A binder to this site on subunit 1 of bacterial molybdopterin converting factor faces two kinds of chemistry: nonpolar side chains presented on strands, and neighbouring loops that carry acidic residues and exposed backbone groups. The binder here is a nanobody, examined through a ranked series of variants. All structures are computed, and each effect comes from comparing predicted interfaces, not from measurement.

Target sequence: MKIEIRLFATFREGRFKKEVWDLPEGTKVIDVLNRLGIKPEEIAILLVNGLDAEPDRVLKDGDYISLFPPVGGG

Starting nanobody: QWQLVESGGGLVQAGGSLRLSCTASGFPVSSVRMGWYRQTAGNEREWVAFIIPGGGTYYADSVKGRFTISRDNAKNTVYLQMNSLKPEDTAVYYCAARDKAAKRQSWGQGTPVTVSS

Modelled complex:
Amino acid sequence: MKIEIRLFATFREGRFKKEVWDLPEGTKVIDVLNRLGIKPEEIAILLVNGLDAEPDRVLKDGDYISLFPPVGGG
Amino acid sequence: QWQLVESGGGLVQAGGSLRLSCTASGFPVSSVRMGWYRQTAGNEREWVAFIIPGGGTYYADSVKGRFTISRDNAKNTVYLQMNSLKPEDTAVYYCAARDKAAKRQSWGQGTPVTVSS
């Protein structure tokens, strides 16, 4: 299945802004985070298809994930 | 019951400005993440901006530098100031509140915004 991954702010550094990954059926959001090297604790806002989701959410073909780190320099 | 009521939508020329308001009842807007989403015909709802309880703000790339989310805790109201509007900003705008404990989002009815060229 094809999943679009959208990264914001500092998550883009050393990675990308947007990519499409071909992933096995049954893949969860947490599996994508692990491949990115992003821990759930580092994420301020996690969206699937523009709506809040949990790391245990099972992805479907055509889903897009948006990941936002905490704002502020501190 | 959490309720959200949007207002301030309308027709505006490109380059113009609008301010949307979202008045909440049933909870303090300062206690939860508040946000604005928008939806164009034939497309899925997309997020626009968030404000979190600590006051931090987040913006979609397409609106950053043009839109500002803010809140007035005394009025229990969240705003979206939209400047330098473009025709592609035309959408129905929705206010949202995240109830993290209940793992759900509350939505307003939507307020339409049309930006003419």
């Amino acid at each position: 299945m094809k999943i679009e991954i959208r990264l914001f702010a500092t998550f883009r550094e050393g990675r990308f802004k947007k990519e499409v990954w071909d992933l096995p059926e049954g893949t969860k959001v947490i599996d994508v985070l692990n491949r990115l090297g992003i821990k759930p604790e580092e994420i301020a806002i996690l969206l699937v298809n523009g709506l809040d989701a949990e790391p245990d959410r099972v992805l479907k073909d055509g889903d897009y994930i948006s990941l936002f780190p905490p704002v502020g320099g501190g | 019951q959490w309720q959200l009521v949007e207002s301030g939508g309308g027709l505006v020329q490109a380059g113009g400005s609008l301010r949307l308001s979202c008045t909440a009842s049933g909870f303090p807007v300062s206690s939860v993440r508040m946000g604005w989403y928008r939806q164009t015909a034939g497309n899925e709802r997309e997020w626009v901006a968030f404000i979190i309880p600590g006051g931090g703000t987040y913006y979609a790339d397409s609106v950053k530098g043009r839109f500002t989310i803010s809140r007035d805790n005394a009025k229990n109201t969240v705003y979206l100031q939209m400047n330098s509007l473009k025709p592609e900003d035309t959408a129905v705008y929705y206010c949202a509140a995240r109830d993290k404990a209940a793992k759900r989002q509350s939505w307003g009815q939507g307020t339409p915004v049309t930006v003419s060229s």

Numbering is sequential along each chain and follows no antibody scheme. Target residues are always labelled as such, and all others belong to the binder. At the start, framework W47 and the CDR2 residues F50 and Y58 together cover target F8, I45, L47, F68 and V71. R33, D61 and R98 form salt bridges with target D52, R12 and E54, respectively. Each variant is built on and compared with the reference, the best design so far, which is initially this nanobody.

With G54N+R98Y, the nanobody is predicted to bind the target far more tightly. In CDR3, Y98 still lies against target D52 and replaces the salt bridge to target E54 with a hydrogen bond, while K100 takes over the ion pair and K103 also meets that glutamate. In CDR2, N54 grazes the target's C-terminal tail, where glycine has no steady contact, and I52 replaces R33 against target I45. The gain may reflect this wider rearrangement and cannot be assigned to either edit alone. Both enter the reference.

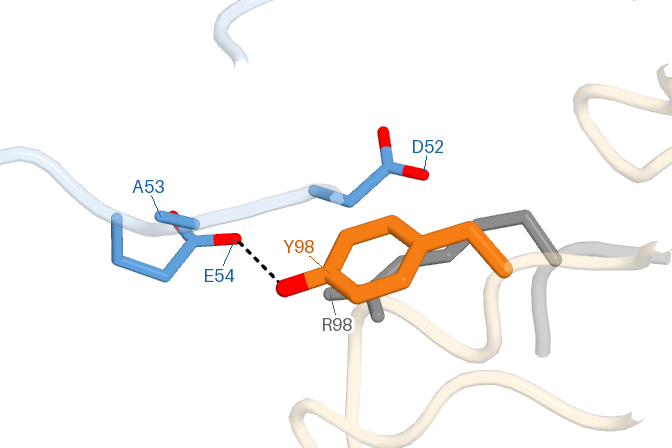
R98Y beside target D52, A53 and E54, with the old side chain in gray, the new one in orange and target residues in blue. Each close-up shows one of several predicted models, with close polar atoms joined by dashes; the description keeps to bonds found in a majority of the models.

Under N54Y+G55Y, predicted binding is far worse. Y55 rests on target P70, but Y54 finds no stable partner, and the light contacts of both CDR2 positions with the terminal glycines vanish. Y37, W47 and Y58 also lose packing on target L51, L47 and I45, respectively, suggesting that two added rings shift the binder on its site.

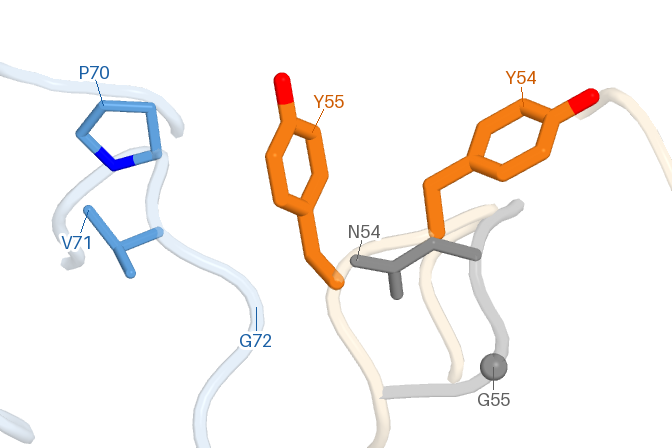
N54Y+G55Y near target P70, V71 and G72, with the old binder laid onto the new pose.

Y58L+Q105Y counts as a loss for predicted binding. Leucine still reaches target F68 and V71, but gives up target I45 and the tyrosine's hydrogen bonds to the backbone of target P69 and V71. In CDR3, Y105 keeps a hydrogen bond to target D52 and adds another to its backbone, along with packing on target L51 and D52. These additions apparently fail to offset the contacts lost.

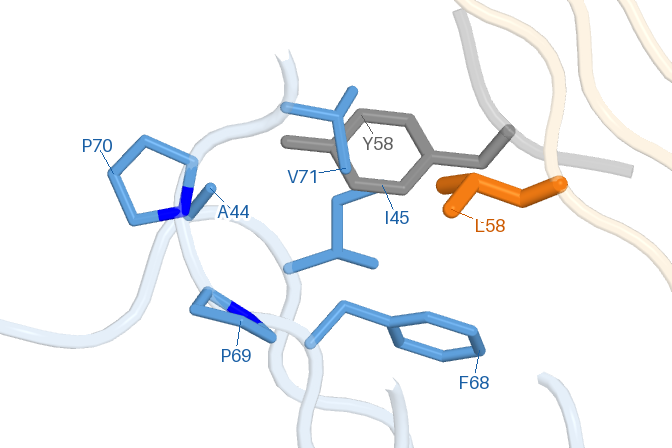
Y58L among target I45, F68, P69 and V71.

For F50S, predicted affinity is sharply down. The phenyl ring covers target I45 and L47, whereas serine only brushes the isoleucine. A small polar side chain probably leaves this hydrophobic strand surface poorly buried.

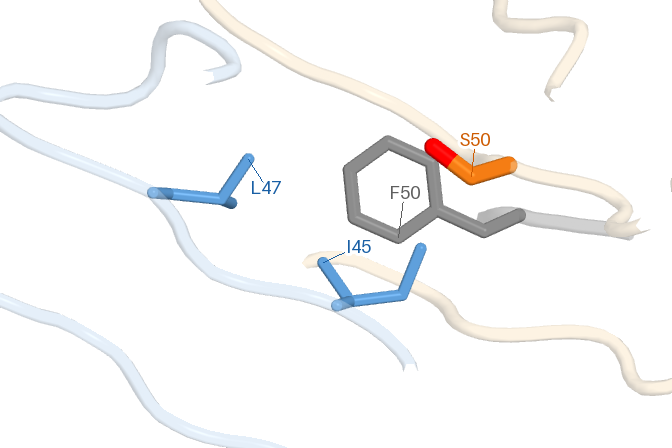
F50S facing target I45 and L47.

As for Y58E+K103R, the variant is expected to bind far more loosely. In the reference, Y58 engages nonpolar side chains and backbone, while K103 in CDR3 pairs with target D56. The variant cannot be placed reliably, so its contacts offer no explanation. A carboxylate in nonpolar surroundings is a plausible cost, although the two edits are not separated here.

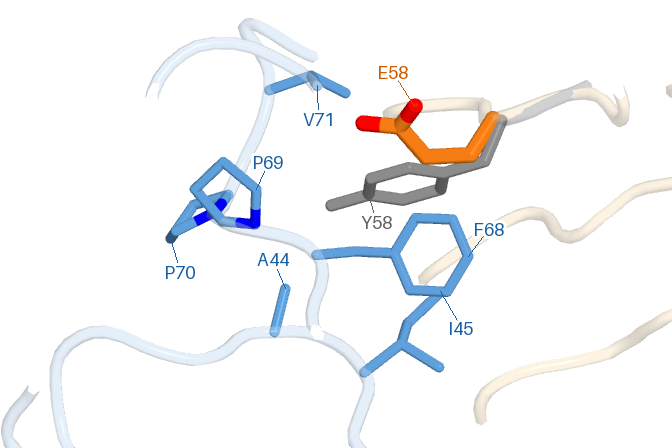
Y58E near target I45, F68, P69 and V71, with the variant laid onto the reference pose.

Under R33Y, computed binding is much worse. The edit removes the CDR1 charge that pairs with target D52, and no dependable pose emerges. By inference, that salt bridge helps to position the binder, and a neutral ring cannot stand in for it.

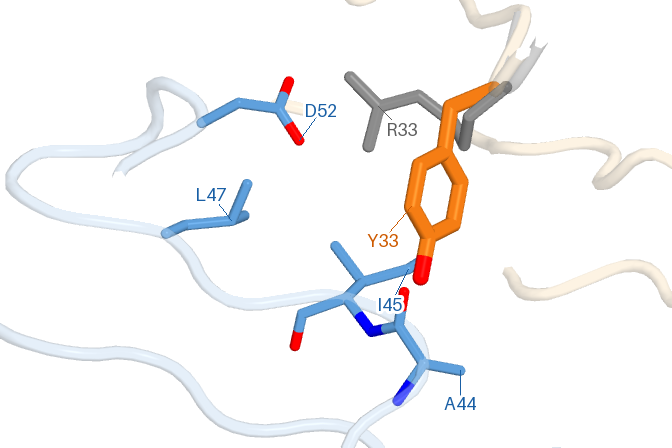
R33Y near target I45, L47 and D52, with the variant laid onto the reference pose.

N54H+Y98A ranks as a loss for modelled binding. Histidine lacks the asparagine's light contact with the target's tail. Alanine scarcely reaches target D52 and cannot hydrogen-bond to target E54, and the salt bridges from K100 and K103 also disappear. The tyrosine may therefore help to organize CDR3, though either edit could contribute to the decline.

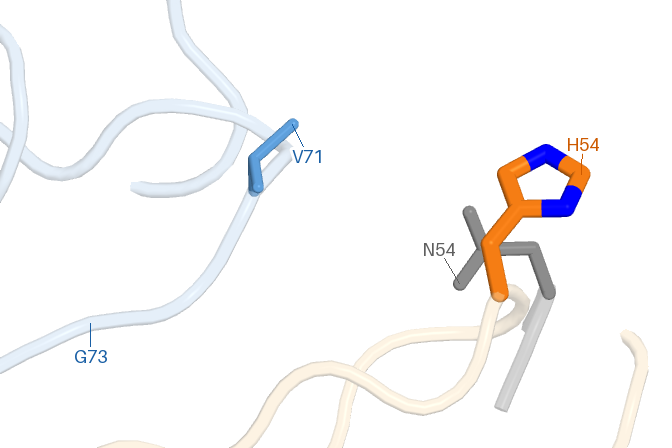
N54H beside target V71 and G73.

For I52L, predicted affinity is up. Isoleucine at this CDR2 position contacts only target I45, whereas leucine spans target A44 and I45. Moving the branch point outward seems to fit the same nonpolar volume better against the strand. Nearby, R33 regains target I45 and Y58 trades that residue for target A9, while Y37 loses target L51 and K103 loses its salt bridge. The edit is carried into the reference.

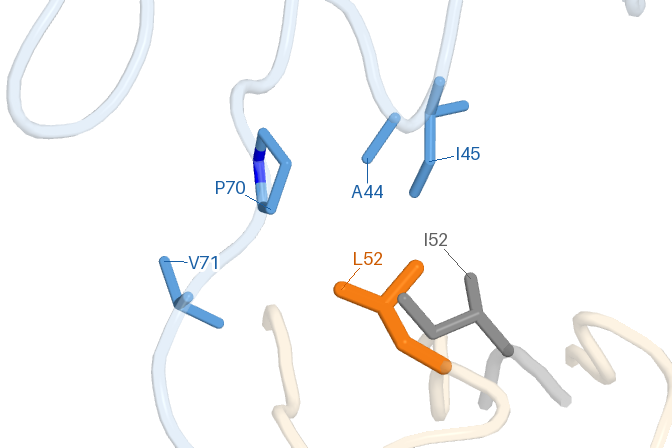
I52L with target A44, I45, P70 and V71.

With Y58I, the nanobody is predicted to hold the target far more loosely. Tyrosine lies against target A9, F68 and V71 and hydrogen-bonds to the backbone of target P69. Isoleucine meets only target I45 and F68, and W47 comes away from target F8. This single edit suggests that hydrophobicity is insufficient here without the ring's reach or its hydroxyl.

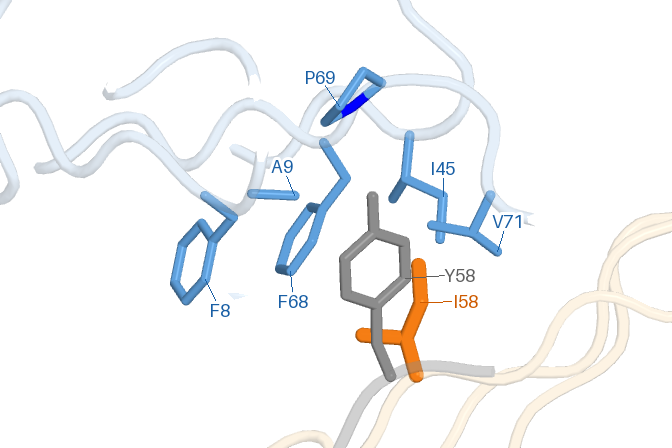
Y58I among target F8, A9, I45, F68, P69 and V71.

Under Y58L+Q105T, expected binding is far worse. L58 retains target F68 and V71 but loses target A9 and the backbone hydrogen bond. T105 only skims target D52, to which glutamine is hydrogen-bonded. L52 also leaves target A44 and I45, so the disturbance appears to spread beyond the edited positions.

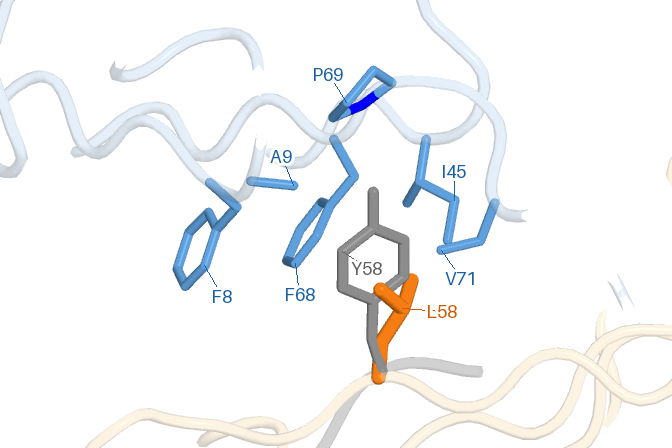
Y58L with target A9, F68, P69 and V71.

N54H+Y98N amounts to a large loss for predicted binding. In the current reference, N54 hydrogen-bonds to the backbone of target V71, and histidine makes no lasting contact in its place. N98 forms a hydrogen bond to target D52 but forfeits the ring's packing and its bond to target E54, while Q105 loses its own bond to target D52. A small polar group seems a poor substitute for tyrosine, though its effect is confounded with that of H54.

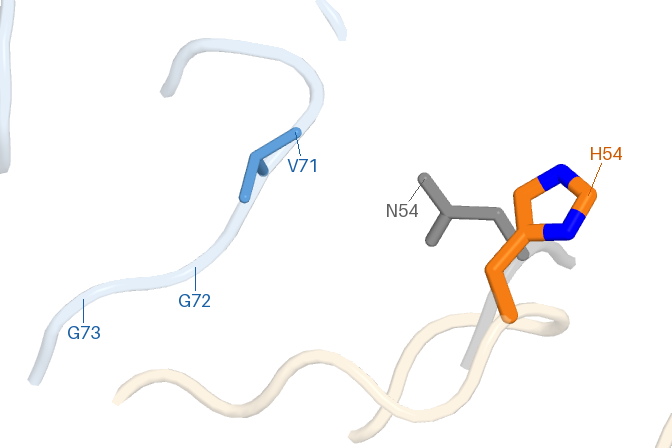
N54H next to target V71, G72 and G73.

For Y58E+Q105T, computed affinity falls steeply. Of the tyrosine's partners, glutamate keeps only target F68, and T105 makes mere glancing contact with target L51 and D52. W47 separates from target L47, and L52 from target A44 and I45, consistent with a charge being poorly accommodated on the nonpolar patch.

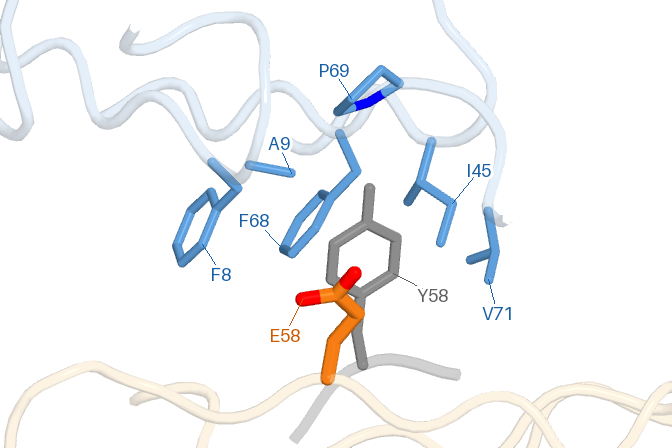
Y58E among target A9, I45, F68, P69 and V71.

As for K103R+Q105T, the variant is predicted to bind more tightly. R103 stays against target E54 and adds a salt bridge to target D56, plausibly through the reach of its guanidinium group. T105 preserves the hydrogen bond to target D52. Neither edit is isolated, but their result with Y58 intact suggests that the earlier variants containing them suffer mainly from losing that tyrosine. Both join the reference.

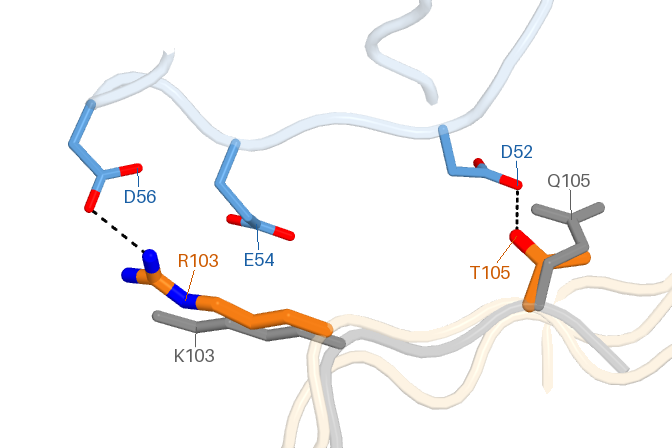
K103R+Q105T facing target D52, E54 and D56.

Under Y98W, modelled binding is worse. Tryptophan still rests on target D52, but target E54 loses both the hydrogen bond from position 98 and the salt bridge from K100. Aromatic packing thus appears to be only part of the tyrosine's role, with its hydroxyl probably supporting the polar network.

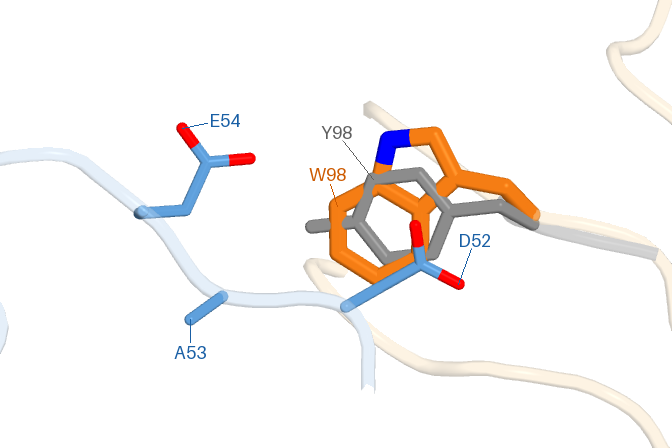
Y98W beside target D52, A53 and E54.

R33V registers as a heavy loss for predicted binding. The reference arginine lies along target I45 and pairs with target D52, whereas the valine variant yields no trustworthy pose to inspect. A small aliphatic residue fares as poorly as the aromatic one, which points to a need for arginine's charge and reach.

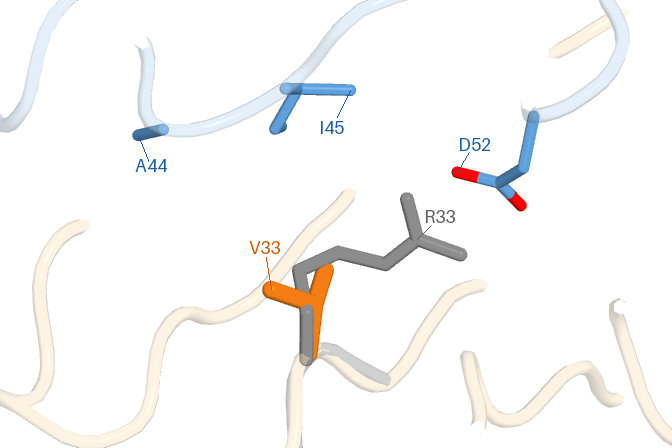
R33V near target A44, I45 and D52, with the variant laid onto the reference pose.

For L52T+Y58V, expected affinity is far lower. T52 keeps target I45 but no longer reaches target A44, and V58 retains only target F68. The hydrogen bonds from Y58 and N54 to the target backbone both disappear, as does the packing of R33 on target I45. The two shorter side chains probably leave CDR2 unable to span the strand and the tail.

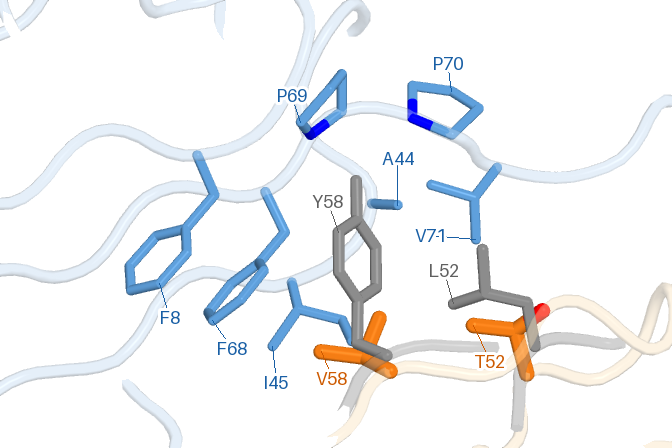
L52T+Y58V among target A44, I45, F68, P69 and V71.

The best design of the series is I52L+G54N+R98Y+K103R+Q105T. Its interface is modelled with confidence, and it is predicted to bind far better than the starting nanobody.

Final sequence: QWQLVESGGGLVQAGGSLRLSCTASGFPVSSVRMGWYRQTAGNEREWVAFILPNGGTYYADSVKGRFTISRDNAKNTVYLQMNSLKPEDTAVYYCAAYDKAARRTSWGQGTPVTVSS

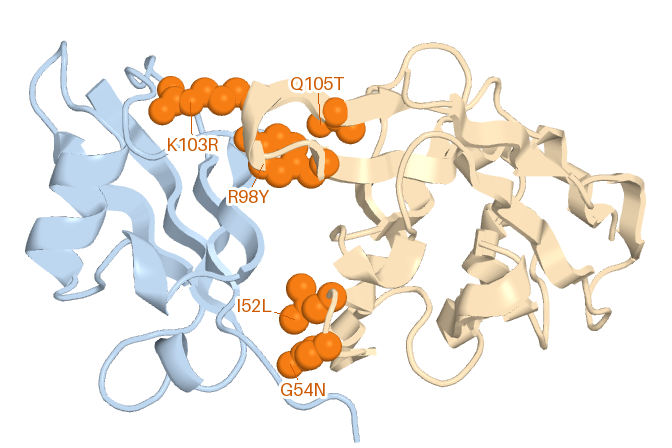
The whole final complex, with the target in pale blue, the binder in pale orange and the side chains that differ from the start as orange spheres.

On the nonpolar face, the predictions favor aromatic coverage: F50 over target I45 and L47, and Y58 against target A9, F68 and V71, with a hydrogen bond to the backbone of target P69. Leucine is preferred to isoleucine at position 52, and N54 can bond to the backbone of target V71, although its separate contribution is unknown. Framework Y37, W47 and W107 also contact the target but are never varied.

Along the acidic loop, the predictions favor cations and hydrogen-bond donors: R33 and T105 at target D52, Y98 and K100 at target E54, and R103 at target D56. They disfavor neutral replacements for R33, a small polar residue at position 50, aliphatic or acidic residues at position 58, tryptophan at position 98, and paired tyrosines at positions 54 and 55. Small residues at position 98 also fare poorly, though they are tested only alongside H54.